User: A phenylalanine sits just before the end of this target's chain, and a helical minibinder is modelled against it. The target is a PemK/MazF family toxin from a type II toxin-antitoxin system of Acetobacteraceae.

Target: MRRGDIVLIADRGGGDYAGKPRPAVIVQSELFPETNSITLCLLTTHMSGAPLLRVAVEPGERSGLRNTSHIQIEKLTTIRRDRVAATIGRISTEESLALNRSLAVFLGFG

Starting binder: SYQRDLVKALKEIVDELDLADTPGGKKFYRFLDKLEKNPQSGLVAKAFVALQLFVDLGLSDEELDRAVDRMERLS

Backbone model:
Amino acid sequence: MRRGDIVLIADRGGGDYAGKPRPAVIVQSELFPETNSITLCLLTTHMSGAPLLRVAVEPGERSGLRNTSHIQIEKLTTIRRDRVAATIGRISTEESLALNRSLAVFLGFG
Amino acid sequence: SYQRDLVKALKEIVDELDLADTPGGKKFYRFLDKLEKNPQSGLVAKAFVALQLFVDLGLSDEELDRAVDRMERLS
């Protein structure tokens, strides 16, 4: 797993129950390759009233997404690596640049 | 916990980069000290990304100082 990968996050509920997987974008660089955790932002298809906290990701073969989705900048989180069920695609270079700009603004850089 | 372990790893990186020699770096390190004692997943994630962006984009000490202020307001 590397920064820019789009992954599915499994719900690790009890044995017979399977929750719906959630797509997310890996934002963690390879600087920490051996941690038991991974830092990511969730993706959503829901349009928000807070557009500055959303980065659009195009659907298609590169991303593995069926619908235009949005990276939820304020929903940065760290989870256990074993919750990552699959890698389905990647964000584009342009989307990665937008992600960096949005994260920088959100965190108070420049 | 794995969150506490991640904060410890961030503190080691701050030390390796000699960031604690500047006002912004000292402030970031003190923030990490507090976070290690009371880890919160969303805030740990923000601290990690802040350090990553600081290094990757070559940001200034003043920018790091402001990022710590922002993260404390978000907690």

How should I read the mutants?

Model: That phenylalanine is the target's F109. All structures and binding effects here are computed estimates, untested by experiment. Changes are always in the binder, and the residues they touch are the target's. Each mutant is made from, and compared with, the best design so far, called the baseline.

User: A9 in helix 1 has no steady target contact. Is A9L predicted to help or harm binding?

Model: Neither, really. The leucine only grazes P33 and T35, probably burying too little to matter.

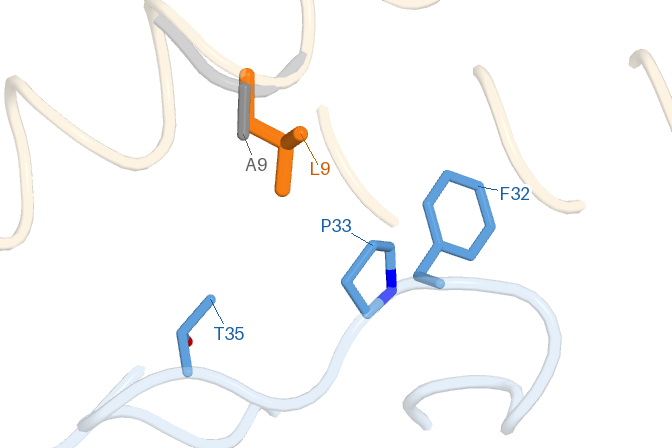
A9L near target F32, P33 and T35, with the old side chain gray, the new one orange and target residues blue. Each close-up shows one of several predicted models, with close polar atoms joined by dashes; the description keeps to bonds found in a majority of the models.

User: L59, in a binder loop, rests on F109. How would you categorise L59F?

Model: Affinity-enhancing, by prediction, so it becomes the baseline. The ring reaches A104 as well as F109, and the binder's F54 joins in against F109, though its Y2 loses T78. Fuller nonpolar cover of F109 may explain the gain.

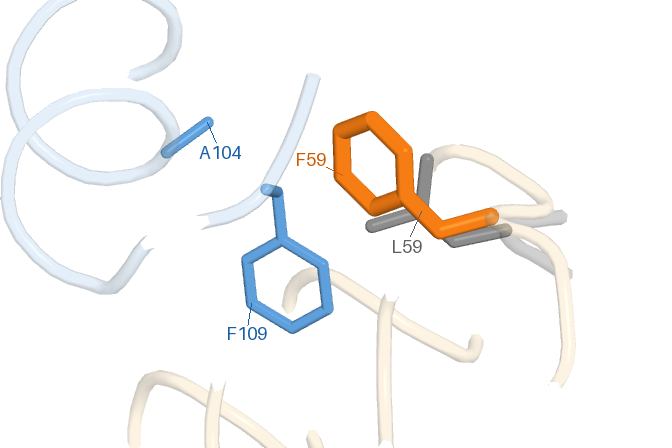
L59F beside target A104 and F109.

User: L6 touches T78, A50 touches F109, and Q52 lies against Q28 and S29, hydrogen-bonding to S29 and the V27 backbone. Does L6Y+A50Y+Q52E bind less well than the baseline?

Model: Yes, far less well in the prediction. No reliable complex emerges. A tyrosine at 50 might crowd F109, but no change can be blamed individually.

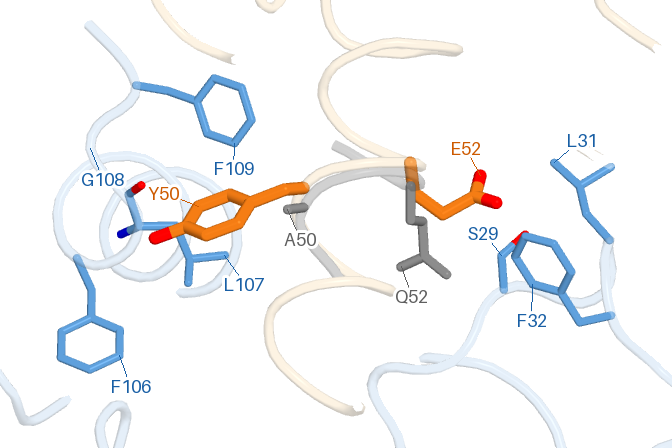
Q52E and A50Y laid onto the baseline pose, near target S29, F32 and F109.

User: In helix 3, S41 hydrogen-bonds to T77 and the T78 backbone, G42 brushes L76, and K46 lies on F106 and L107. Does S41L+G42M+K46R help or harm?

Model: It is predicted to harm badly, and its placement is uncertain. Leucine lacks serine's hydrogen-bonding hydroxyl, which is one possible cause among the three.

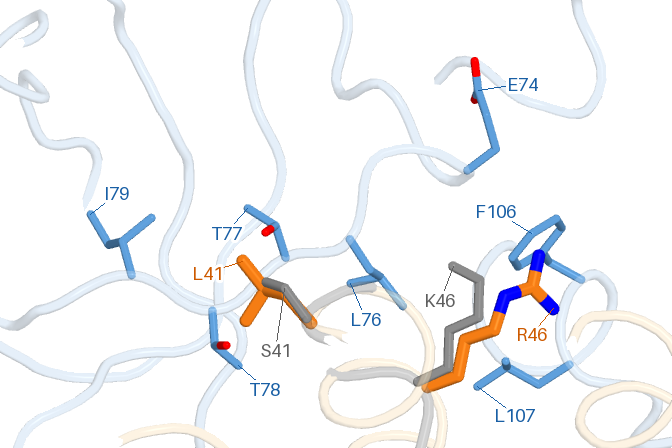
K46R and S41L laid onto the baseline pose, near target T77, T78, F106 and L107.

User: L53 nestles against L103, A104 and F109, while R66 and M71 in helix 4 skim G108 and L107 respectively. Which category fits L53W+R66S+M71D?

Model: Strongly affinity-reducing, as modelled, with no trustworthy binding arrangement. Tryptophan may be too bulky there, though the other changes could contribute.

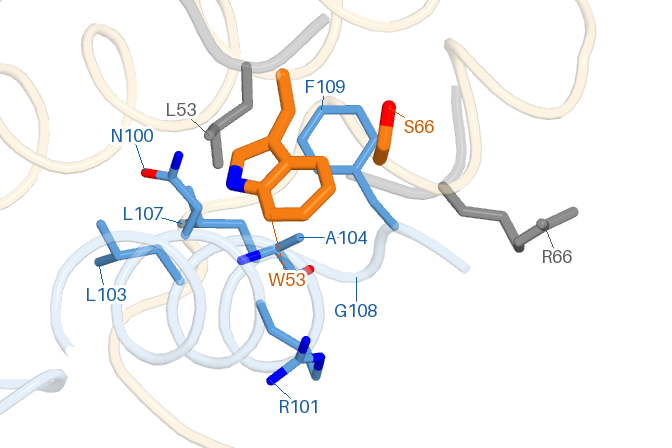
L53W and R66S laid onto the baseline pose, near target L103, A104, G108 and F109.

User: G42 brushes L76, and L74 in helix 4 rests on F106. Is G42I+L74E expected to bind less well?

Model: Yes, less well. I42 settles against L76, but E74 holds no steady contact. Uncovering the nonpolar F106 may cost more than the isoleucine adds, although the two are not separated.

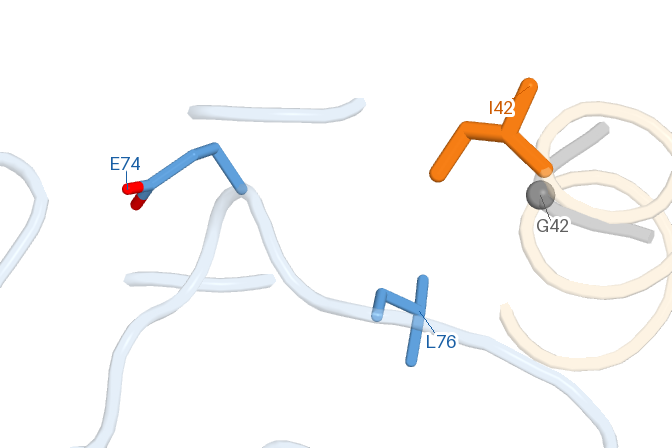
G42I beside target E74 and L76.

User: Y2, at the start of helix 1, lies against S37, I79 and R80. Does Y2D help or harm?

Model: It helps predicted binding and is carried forward. The aspartate only lightly touches S37 and R80, while the binder's L6 gains S37. A negative charge near the positive R80 plausibly suits this spot better than a ring.

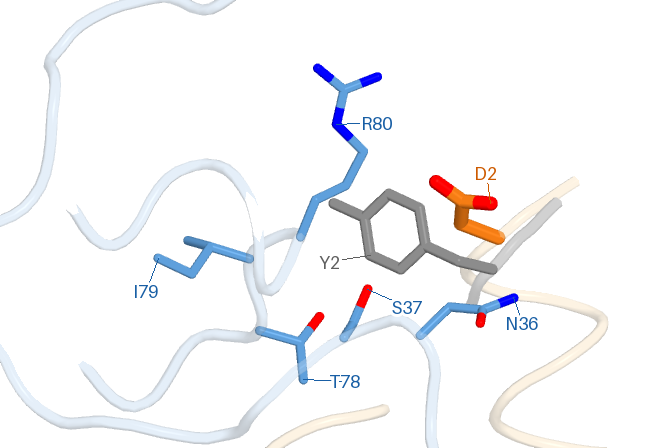
Y2D near target S37, T78 and R80.

User: L6 now touches T35, S37 and T78, F48 touches Q28 and F32, and A67 touches F109. How do you classify L6E+F48W+A67M?

Model: Sharply affinity-reducing, by prediction. E6 adds a hydrogen bond to T35 and W48 keeps the same partners, but M67 merely grazes L107. The binder's A50, L53 and M67 all lose F109, although its E63 gains that contact. Disturbed packing around F109 is a plausible cause.

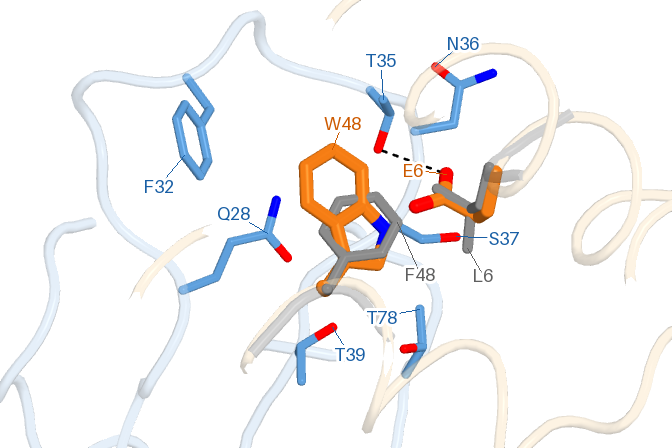
F48W and L6E near target Q28, F32, T35 and S37.

User: L10 in helix 1 leans on F32. Does L10F bind less well than the baseline?

Model: Yes, predicted binding weakens. The new ring finds no steady contact, and the binder's Q3 loses a hydrogen bond to T78. Phenylalanine apparently cannot fit where leucine meets F32.

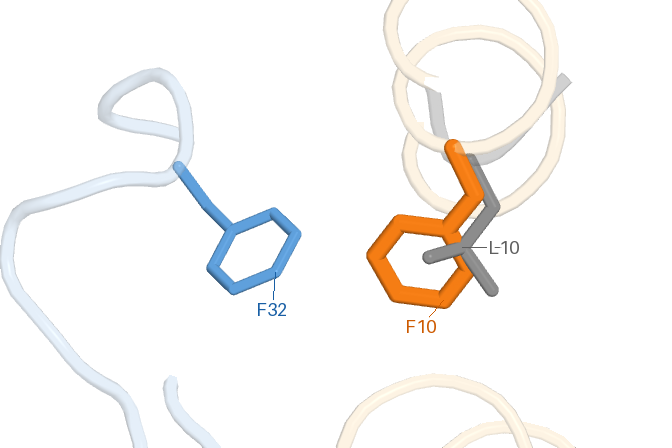
L10F near target F32.

User: L53 in helix 3 sits against L103, A104 and F109. Does L53F help or harm?

Model: It harms greatly, according to the prediction. The ring keeps A104 and F109 but trades L103 for N100. The binder's F59 loses A104, and its E63 loses a hydrogen bond to the G110 backbone, suggesting that the bulk displaces neighbours.

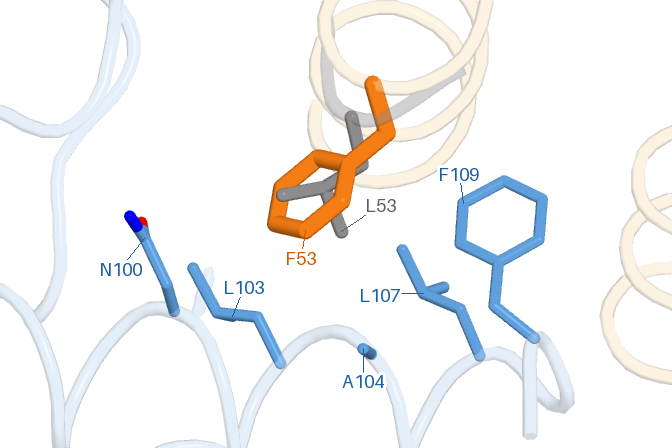
L53F among target N100, L103, A104 and F109.

User: F59 covers A104 and F109, E63 bonds to the G110 backbone, and R70 bonds to the F106 backbone while lying along L107 and G108. What category is F59L+E63G+R70V?

Model: Affinity-neutral, as computed. L59 keeps only F109, V70 keeps only L107, and G63 makes little contact. However, the binder's L64 reaches F109 and its R66 hydrogen-bonds to the backbone of G108 and F109, perhaps compensating.

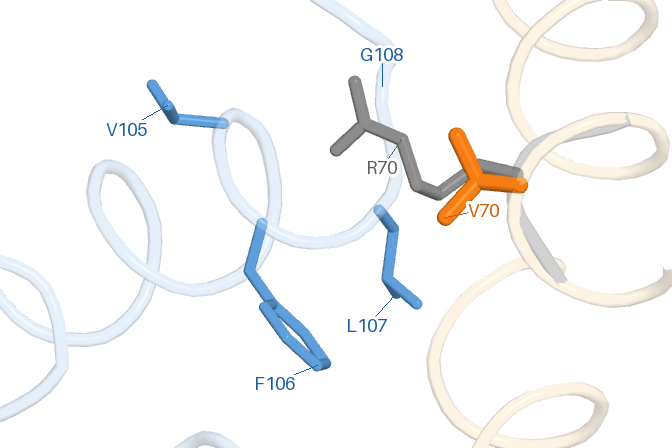
R70V near target F106, L107 and G108.

User: In helix 4, E63 and R70 hold those backbone bonds, and A67 touches F109. Does E63Q+A67I+R70H bind less well?

Model: Yes, much less well by prediction, with no dependable pose. Both mutants that enlarge A67 fare badly, hinting at little room beside F109, but neither isolates that change.

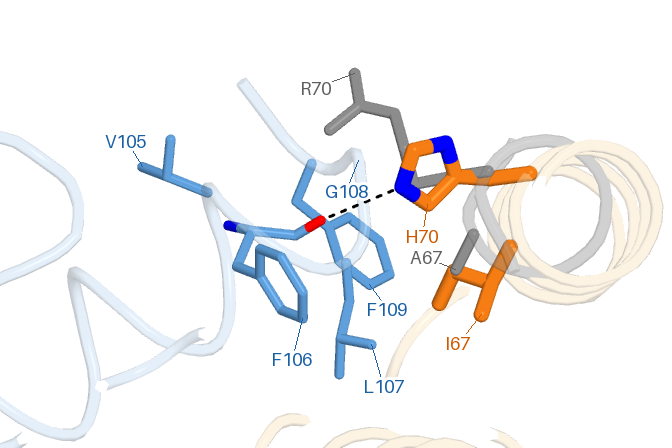
R70H and A67I near target F106, L107, G108 and F109.

User: Back to L53, against L103, A104 and F109. Does L53I help or harm?

Model: It is predicted to harm severely. Isoleucine touches the same residues, so the contacts do not explain it. Branching next to the backbone may fit the pocket or the helix less well.

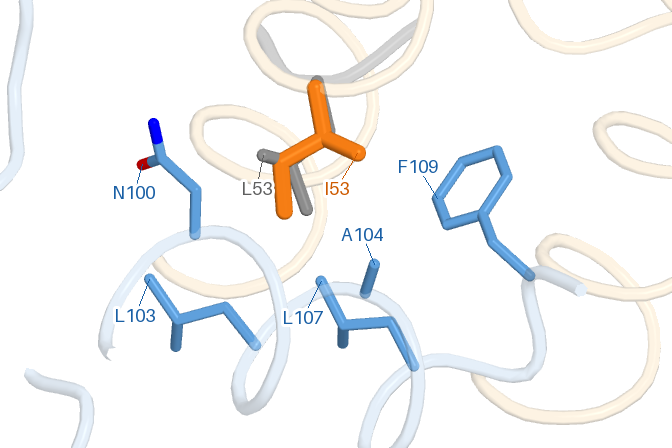
L53I among target L103, A104 and F109.

User: F59 covers A104 and F109. How would you categorise F59Y?

Model: Affinity-neutral in the prediction, so phenylalanine stays. Tyrosine keeps both contacts, and its hydroxyl seems to add nothing.

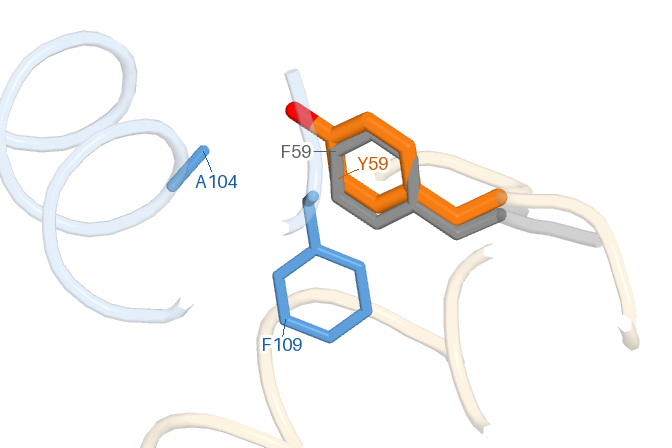
F59Y beside target A104 and F109.

User: L6 touches T35, S37 and T78, and V49 in helix 3 touches L76, L103 and L107. Does L6E+V49T bind less well?

Model: No, it is predicted to bind better and becomes the baseline. E6 gives up T78 but hydrogen-bonds to T35, while T49, shaped much like valine, keeps the same partners. The binder's Q3 loses its bond to T78. Glutamate may suit the polar T35 and S37, but it also appears in the poor L6E+F48W+A67M, so credit goes to the pair.

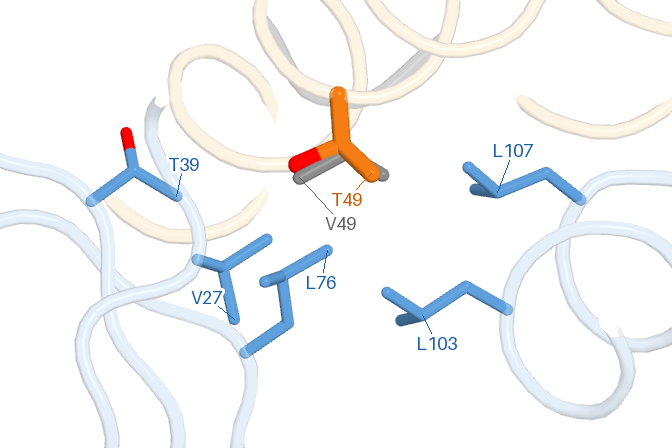
V49T among target T39, L76, L103 and L107.

User: F59 covers A104 and F109, E63 now just brushes F109 and G110, and R70 bonds to the F106 backbone beside L107 and G108. Does F59L+E63D+R70N help or harm?

Model: It harms predicted binding considerably. D63 bonds to the G110 backbone and N70 to the backbone of F106 and L107, yet L59 loses A104 and the binder's F54 loses F109. Thinner packing may outweigh the extra bonds, though F59L is tolerated alongside E63G+R70V.

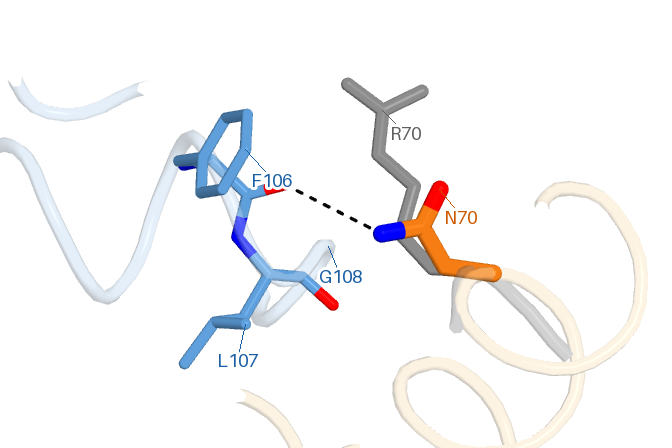
R70N near target F106, L107 and G108.

User: R70 has that F106 backbone bond and lies along L107 and G108. Which category fits R70Q alone?

Model: Affinity-neutral, as modelled, and arginine stays. Glutamine reproduces these contacts, so the positive charge appears dispensable.

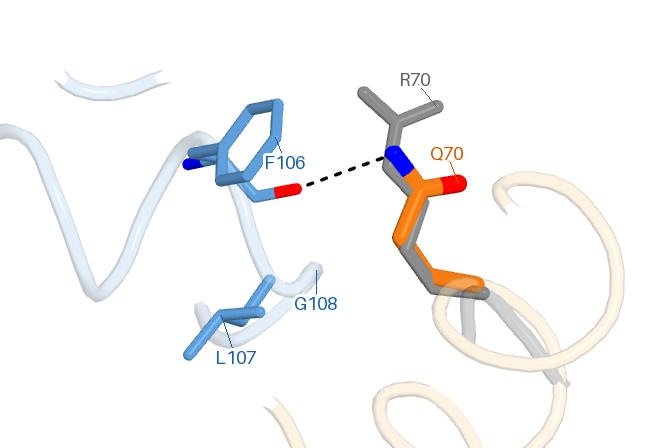
R70Q near target F106, L107 and G108.

User: I13 touches F32 and P33, and F48 touches Q28 and F32. Q52 lies against Q28, S29 and F32, bonding to the backbone of V27 and S29. Does I13V+F48Q+Q52F bind less well?

Model: No, it is predicted to bind far better and becomes the baseline. V13 touches L31 and F32, Q48 adds hydrogen bonds to Q28 and T39, and F52 gives up the backbone bonds to lie against R3, S29 and F32. Exchanging the polar and aromatic positions plausibly matches the surface better, but no change is isolated.

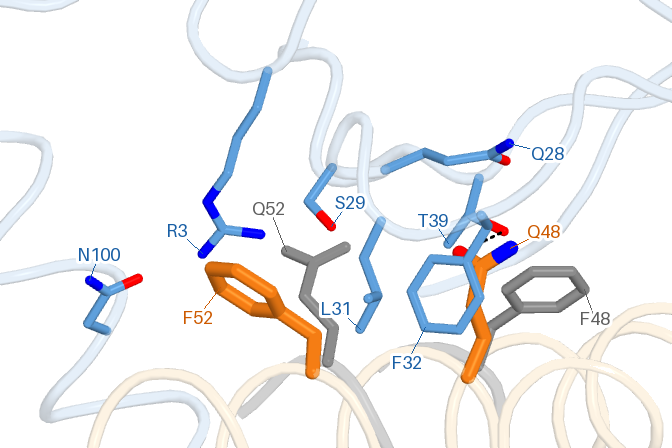
Q52F and F48Q near target R3, Q28, S29, F32 and T39.

User: Which design comes out best overall?

Model: That one, carrying Y2D+L6E+I13V+F48Q+V49T+Q52F+L59F. Its interface is confidently modelled, its D2 forms a salt bridge with the target's R80, and its predicted binding is far better than the starting design's.

Final binder: SDQRDEVKALKEVVDELDLADTPGGKKFYRFLDKLEKNPQSGLVAKAQTALFLFVDLGFSDEELDRAVDRMERLS

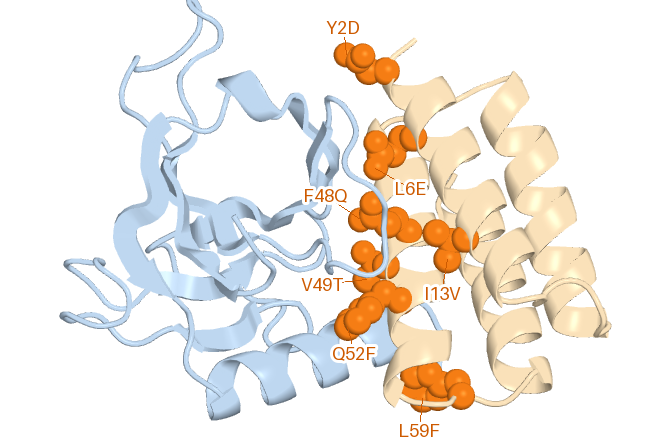
The final complex, with the target pale blue, the binder pale orange and side chains that differ from the start as orange spheres.

User: What does this target want from a binder?

Model: The predictions favor close nonpolar packing around two target phenylalanines. Around F109, they favor leucine at binder position 53, an aromatic ring at 59, and F54 with the small A50 and A67 alongside. Around F32, they favor leucine at 10 and, as a set, valine at 13, glutamine at 48 and phenylalanine at 52, with the glutamine bonding to the target's Q28 and T39.

At the polar edge, they favor aspartate at 2 facing the target's R80, and glutamate at 6 facing T35, paired with threonine at 49 against L76, L103 and L107. The binder's S41 keeps its hydrogen bonds to T77 and T78, and either arginine or glutamine at 70 reaches the target's F106 backbone.

They disfavor phenylalanine or isoleucine at 53 and phenylalanine at 10. Extra bulk at 50 or 67, loss of S41 and a charge at 74 also look risky, though that evidence comes only from combined changes.